Mutations in a minibinder against S-adenosylmethionine decarboxylase

Target, S-adenosylmethionine decarboxylase from Pseudomonadota: MKNLAPEVFRQRLLIEGKYEIEVHVETVHQFFDALLSGLEANAAGDAIVNSSIGQGKPENQGIEAFIPLIESGVALYTWELSGFISLIIYTCKAFDENKALKIVEEFFQLSQMEFKSF

Starting binder: GSSSSFLSKLSKEEQRRYVRAAAALMKAEAYAEDDEEMAEFLRKFAFENYEEMSEEAKEFFRRHSGPASFFFRN

Structure prediction before any mutation:
């Protein structure tokens, strides 16, 4: 894919993993606070954090969440029954990717973690 | 206090549309070099959710969702 705007800085990190804790709406709010504090980033607005019944399919139940940053954001999904989390940190400001990985791994007590910087 | 509570005041359905559009658009970029078919699926899914938002929410999305300015031009 062509870089349609090479003059626009973007740093993007996809993180997926298997978590060991219980995750509820308040858990995700606390995570966003910890992540943004650790990365010295500021929210551009309130987070959206909602439970999803997965259209009646128990395997799709979990959390759908997003917190806006300046022209960027963090999106997060969980699948409650599989203990699976998938999130993307997408920023217009540089952040320490190793620090982000450590925060996510420790906060959710991930037993498995994969990531892709892109 | 900030006047930045716009997203939390959206209906639950519109919040879900917003999150799905933003997440899919960001994930599409992760697949663009490795799996263009998946990337195109995610862009289409993002656009379908974006189209269902109010014009006010669409405007906020275009300003604050990173890649939206490149894919959802007026």
């Amino acid at each position: 894919m062509k870089n349609l705007a090479p003059e626009v800085f973007r740093q993007r990190l996809l993180i997926e993993g298997k978590y060991e804790i219980e995750v509820h709406v308040e858990t995700v709010h606390q995570f966003f606070d910890a992540l943004l504090s650790g990365l010295e980033a500021n929210a551009a607005g309130d987070a959206i954090v909602n439970s999803s019944i997965g259209q009646g399919k128990p395997e799709n139940q979990g959390i759908e969440a997003f917190i806006p940053l300046i022209e960027s954001g963090v999106a997060l999904y969980t699948w409650e029954l599989s203990g699976f989390i998938s999130l993307i940190i997408y920023t217009c400001k540089a952040f320490d990717e190793n620090k982000a990985l450590k925060i996510v791994e420790e906060f959710f007590q991930l037993s498995q973690m994969e990531f892709k910087s892109f | 206090g900030s006047s930045s509570s716009f997203l939390s005041k959206l209906s639950k359905e519109e919040q879900r549309r917003y999150v799905r559009a933003a997440a899919a658009l960001m994930k599409a970029e992760a697949y663009a070099e490795d799996d263009e078919e998946m990337a195109e699926f995610l862009r289409k899914f993002a656009f379908e959710n974006y189209e269902e938002m109010s014009e006010e929410a669409k405007e906020f999305f275009r300003r604050h969702s990173g890649p939206a300015s490149f894919f959802f031009r007026n």

Every structure and every effect on binding described here comes from computation, not experiment.

1. As long as R16->Y is included, the binder is predicted to underperform the parent sequence, meaning the best design so far. Binder R16, on helix 2, only grazes target E64. The mutant cannot be placed reliably on the target, so no contacts explain the loss.

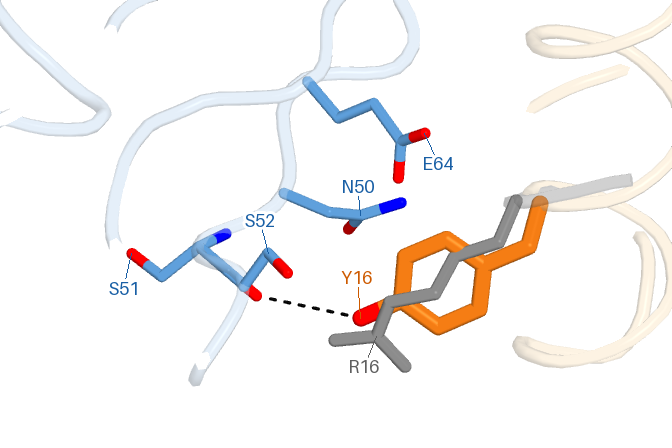
R16->Y near target N50, S52 and E64, with the old side chain gray, the new one orange and target residues blue. Here and below, any dashes link polar atoms that lie close in one sampled model; only those that persist from model to model count as bonds in the text.

2. Carrying A30->S, the binder is expected to bind much as the parent sequence does. Either residue at this helix 2 position rests against target F118 and hydrogen-bonds through its backbone to target K116. The added hydroxyl finds no new partner, and the mutation is not kept.

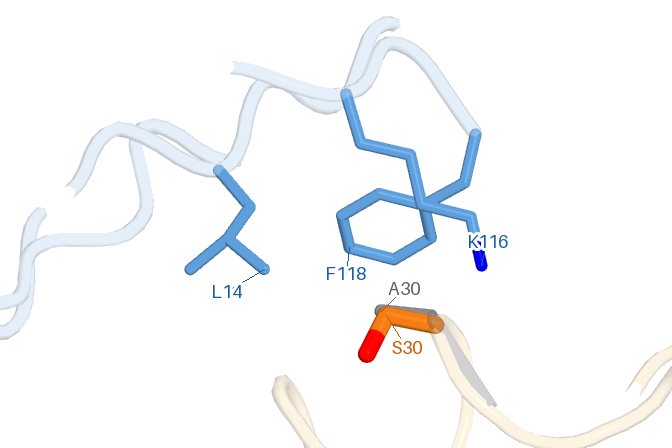
A30->S with target L14, K116 and F118.

3. The prediction places P67->D level with the parent sequence. On helix 5, aspartate keeps proline's packing against target Y90 and adds a hydrogen bond to it. However, binder E29 loses its contacts with Y90 and its salt bridge to target R12, so gain and loss plausibly cancel. Proline stays.

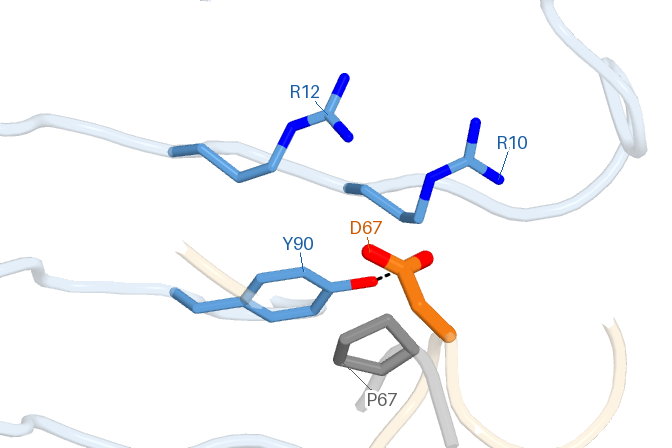
P67->D with target R10, R12 and Y90.

4. The model says that R20->K with A23->L weakens the interface. On helix 2, lysine preserves the salt bridge to target E64, while leucine touches target A75 as well as Y77. Despite some new contacts elsewhere, binder V19 loses target F66 and Y77. The larger leucine may displace its neighbor one turn away, but the two mutations are not tested separately, and both are dropped.

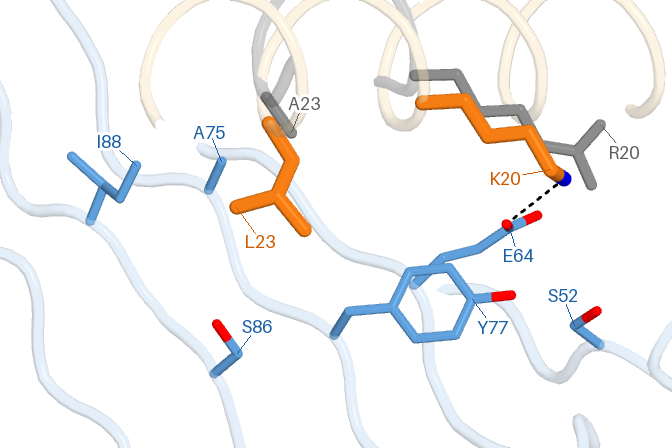
R20->K and A23->L with target E64, A75 and Y77.

5. It seems from the prediction that V19->I, placed in the parent sequence, is favorable to binding. Valine on helix 2 lies against target I48, E64, A65, F66 and Y77, and isoleucine here keeps all but F66. Elsewhere, binder K27 gains target L14 and binder P67 gains target V8 and R10, while binder Y18 leaves target I48. The extra carbon may seat the helix better on this largely hydrophobic patch. I19 joins the parent sequence.

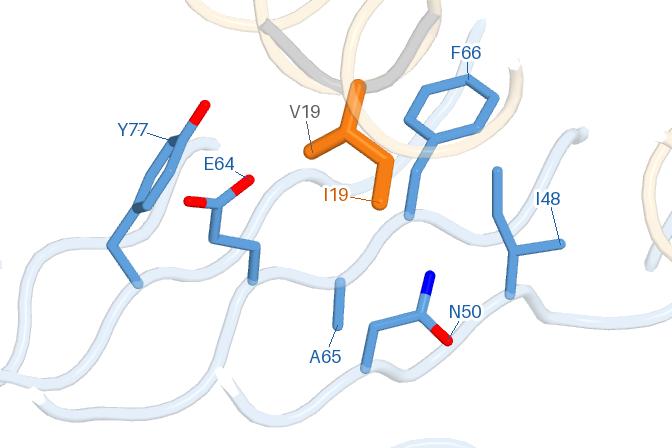
V19->I with target I48, E64, A65, F66 and Y77.

6. According to the prediction, the mutant with L7->F and Y31->K binds far worse than the parent sequence. Binder L7, on helix 1, nestles against target I48, F66 and P68, whereas binder Y31, on helix 2, only brushes target L14 and E16. A rigid ring may not fit the leucine's site, but no dependable structure emerges and neither mutation can be blamed alone.

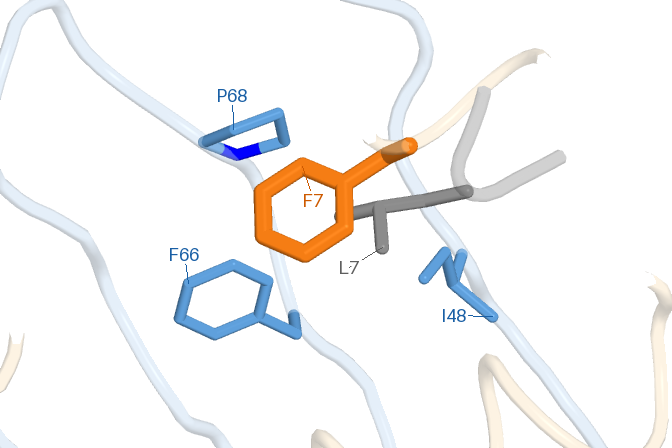
L7->F with target I48, F66 and P68.

7. With K27->F included, the binder is expected to track the parent sequence closely. Lysine, on helix 2, lies against target L14 and I88 and hydrogen-bonds to target S86. Phenylalanine keeps that packing and adds target Y77, but cannot form the hydrogen bond. The exchange appears even, and it is not adopted.

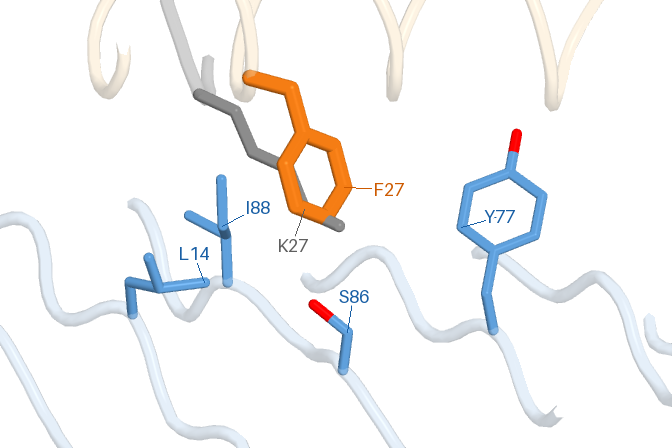
K27->F with target L14, Y77, S86 and I88.

8. Carrying K27->Y, the design is predicted to be a stronger binder than the parent sequence. Tyrosine covers target L14, Y77 and I88 as phenylalanine does, and also hydrogen-bonds to the side chain and backbone of target S86. Both rings cause similar shifts in packing at binder L7, Y18 and M26, so the hydroxyl is the likely source of the gain. Y27 is carried forward.

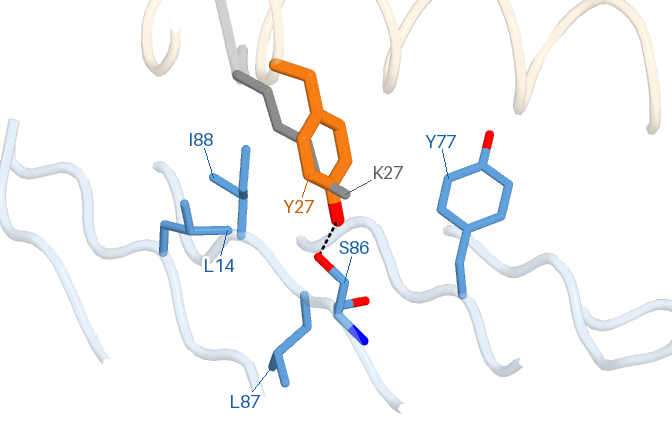
K27->Y with target L14, Y77, S86 and I88.

9. The calculation places the mutant with A22->E and F45->E above the parent sequence. Glutamate at position 22, on helix 2, touches target F66 just as alanine does, and position 45, on helix 3, has no lasting target contact before or after. Binder L7 regains target F66, a contact lost with K27->Y. The contacts otherwise explain little and do not show which mutation helps. Both enter the parent sequence.

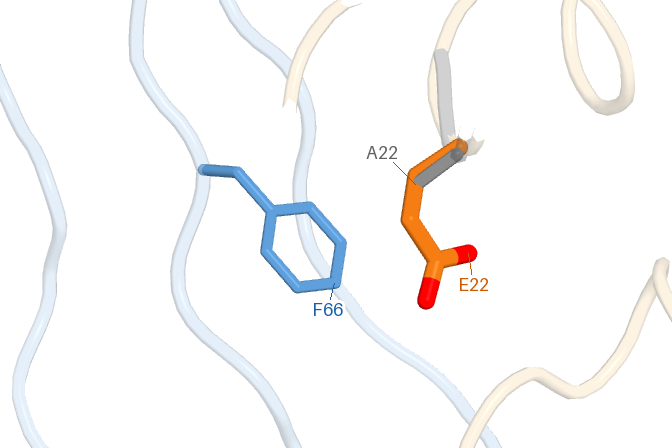
A22->E with target F66.

10. The model says that Q15->R greatly weakens the interface. Glutamine, on helix 2, leans on target I48 and hydrogen-bonds to target N50, while arginine keeps only the packing. Helix 1 also loosens, as binder L7 loses target F66 and binder S8 loses target D46. A neutral amide seems to suit this site better than a longer, charged side chain.

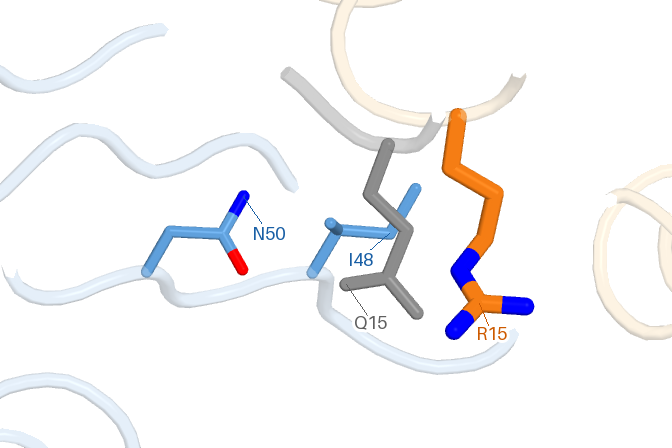
Q15->R with target I48 and N50.

11. It seems that Q15->M and A23->M, placed together in the parent sequence, are unfavorable to predicted binding. Binder M15 retains target I48 but lacks the amide that bonds to target N50. Binder M23 reaches beyond target Y77 to E64, A65, F66 and A75, yet helix 1 loses contacts with target D46, I48 and F66. The missing hydrogen bond, crowding at position 23, or both may outweigh the added packing.

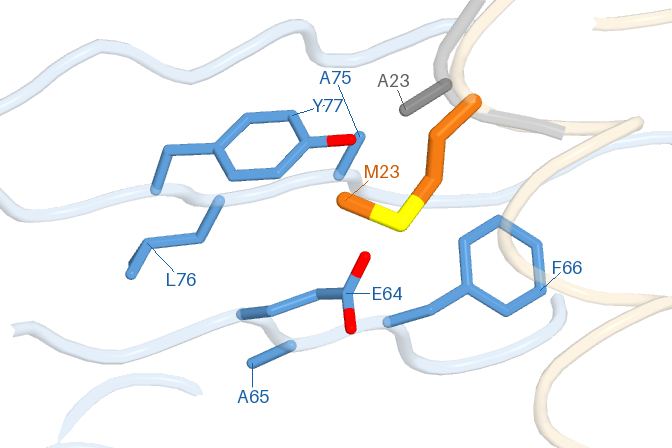
A23->M with target E64, A65, F66, A75 and Y77.

12. According to the prediction, the S4->K mutant binds about as well as the parent sequence. This helix 1 residue hydrogen-bonds to target D46 backbone to backbone, which lysine does too. The side chain therefore appears to matter little, and serine stays.

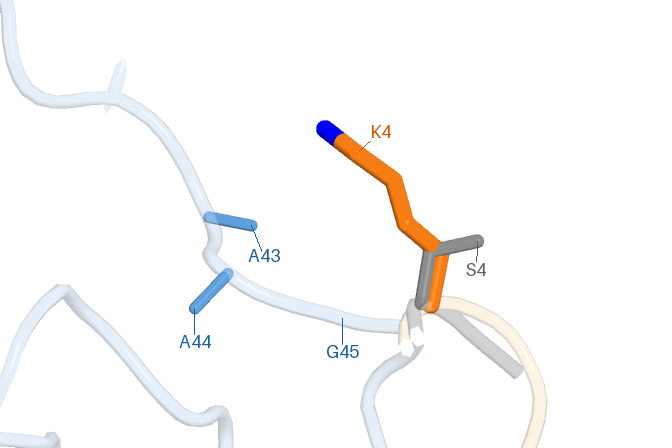
S4->K with target A43, A44 and G45.

13. With D34->E included, predicted binding stays close to that of the parent sequence. Both acids form a salt bridge from helix 2 to target K116, whose flexible side chain probably accommodates the extra length. Aspartate is retained.

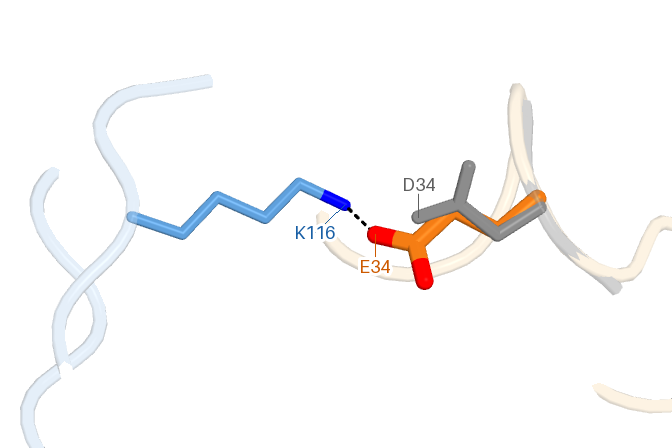
D34->E with target K116.

14. Carrying both S4->K and D34->E, the binder is expected to be much the same as the parent sequence. The backbone bond to target D46 and the salt bridge to target K116 persist. These individually neutral mutations reveal no joint benefit, and neither is kept.

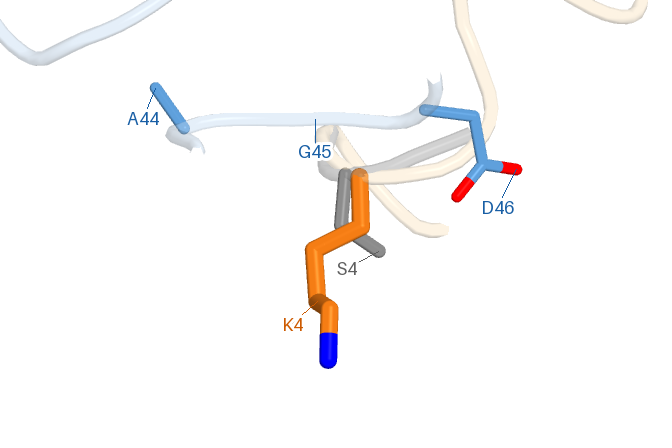
S4->K with target A44, G45 and D46.

15. The prediction puts R16->H level with the parent sequence. Where arginine only skims target E64, histidine packs against it and forms a hydrogen bond, but binder R20 loses its salt bridge to that glutamate. As with P67->D, the new contact seems to replace an existing one. Arginine stays.

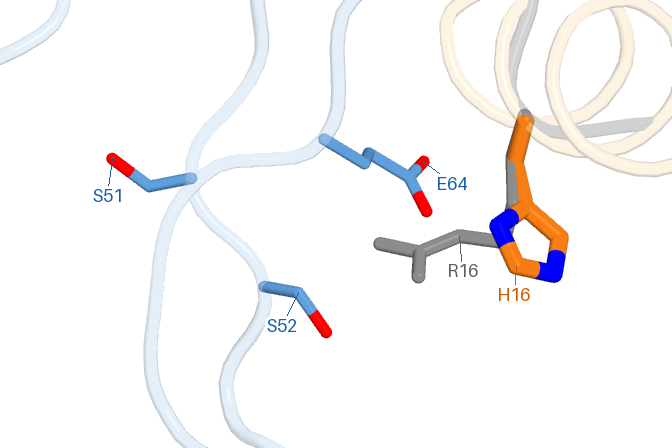
R16->H with target S51, S52 and E64.

16. The model says that E22->I leaves the strength of the interface about the same. Both side chains meet target F66, although binder I19 loses that ring and binder H64 loses its backbone bond to target S72. A negative charge at position 22 thus appears dispensable, but isoleucine offers no advantage and is not adopted.

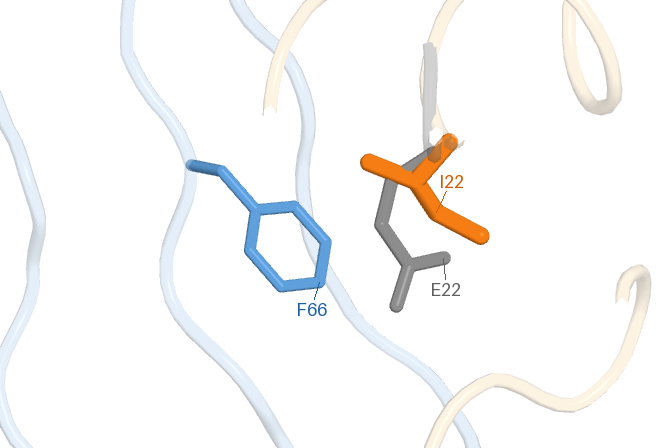
E22->I with target F66.

17. It seems that F72->P, placed in the parent sequence, is inconsequential for predicted binding. Neither residue at this helix 5 position makes sustained contact with the target. Proline often disrupts a helix, but so near the end of the chain it probably disturbs little. The parent sequence is unchanged.

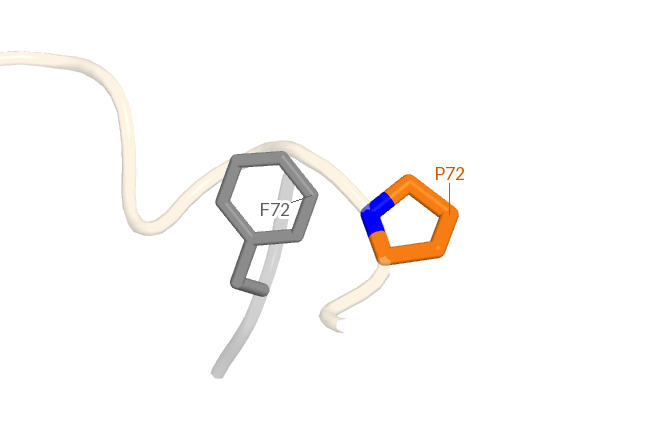
F72->P, with no target residue near enough to be drawn.

18. According to the prediction, the mutant with S5->D and A23->P binds far worse than the parent sequence. Binder position 5, on helix 1, loses its glancing contact with target D46. Although binder P23 touches target A75 as well as Y77, binder S4 loses its backbone bond to target D46 and binder L7 leaves target I48 and F66. The new aspartate may repel D46, and proline, lacking a backbone amide hydrogen, may distort the middle of helix 2. Their effects cannot be separated.

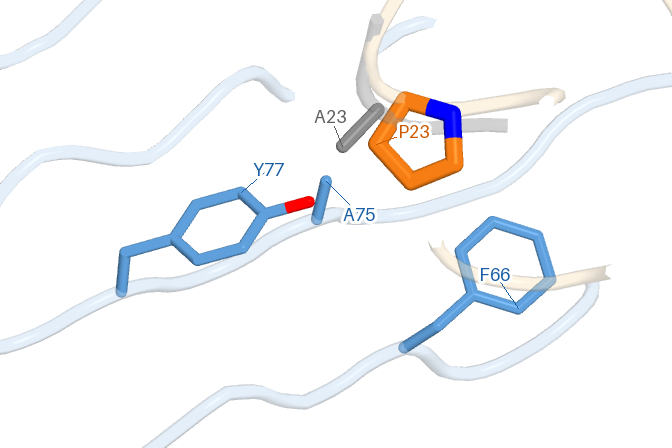
A23->P with target F66, A75 and Y77.

The best design is mutant 9, which carries V19->I, A22->E, K27->Y and F45->E. Its interface is modelled with confidence, and it is predicted to bind far better than the starting binder.

Final sequence: GSSSSFLSKLSKEEQRRYIRAEAALMYAEAYAEDDEEMAEFLRKEAFENYEEMSEEAKEFFRRHSGPASFFFRN

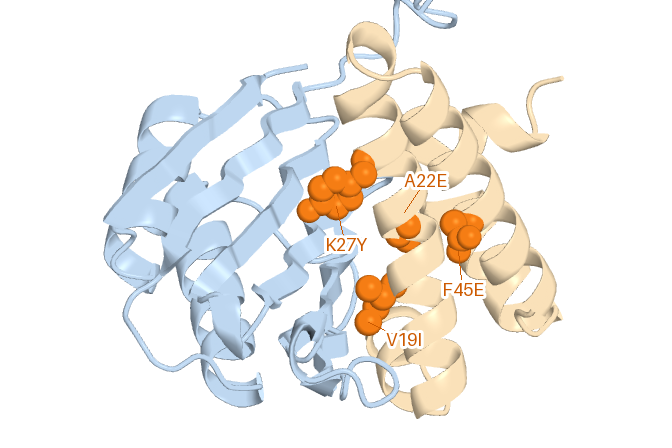
The final complex, with the target pale blue, the binder pale orange and side chains that differ from the start as orange spheres.

Against this target, the predictions favor a helix that lays nonpolar surface across the target's strands. Binder Y18, I19 and M26 cover target I48, F66, I88 and Y90, with isoleucine preferred to valine at position 19, and binder L7 extends the patch from helix 1. At position 27 they favor tyrosine, which combines ring packing with hydrogen bonds to target S86. Glutamates at binder positions 22 and 45 are favored as a pair, although 22 also accepts isoleucine.

Around this core, the favored design keeps polar partners: binder Q15 with target N50, R20 with target E64, E29 with target R12 and Y90, and either acid at position 34 with target K116. Binder S4 and H64 attach through their backbones.

The predictions disfavor arginine at binder position 15 and tyrosine at 16. They also suggest keeping leucine at 7 and alanine at 23, though that evidence comes only from double mutants. New polar contacts that displace existing ones at target E64 or Y90 bring no predicted gain.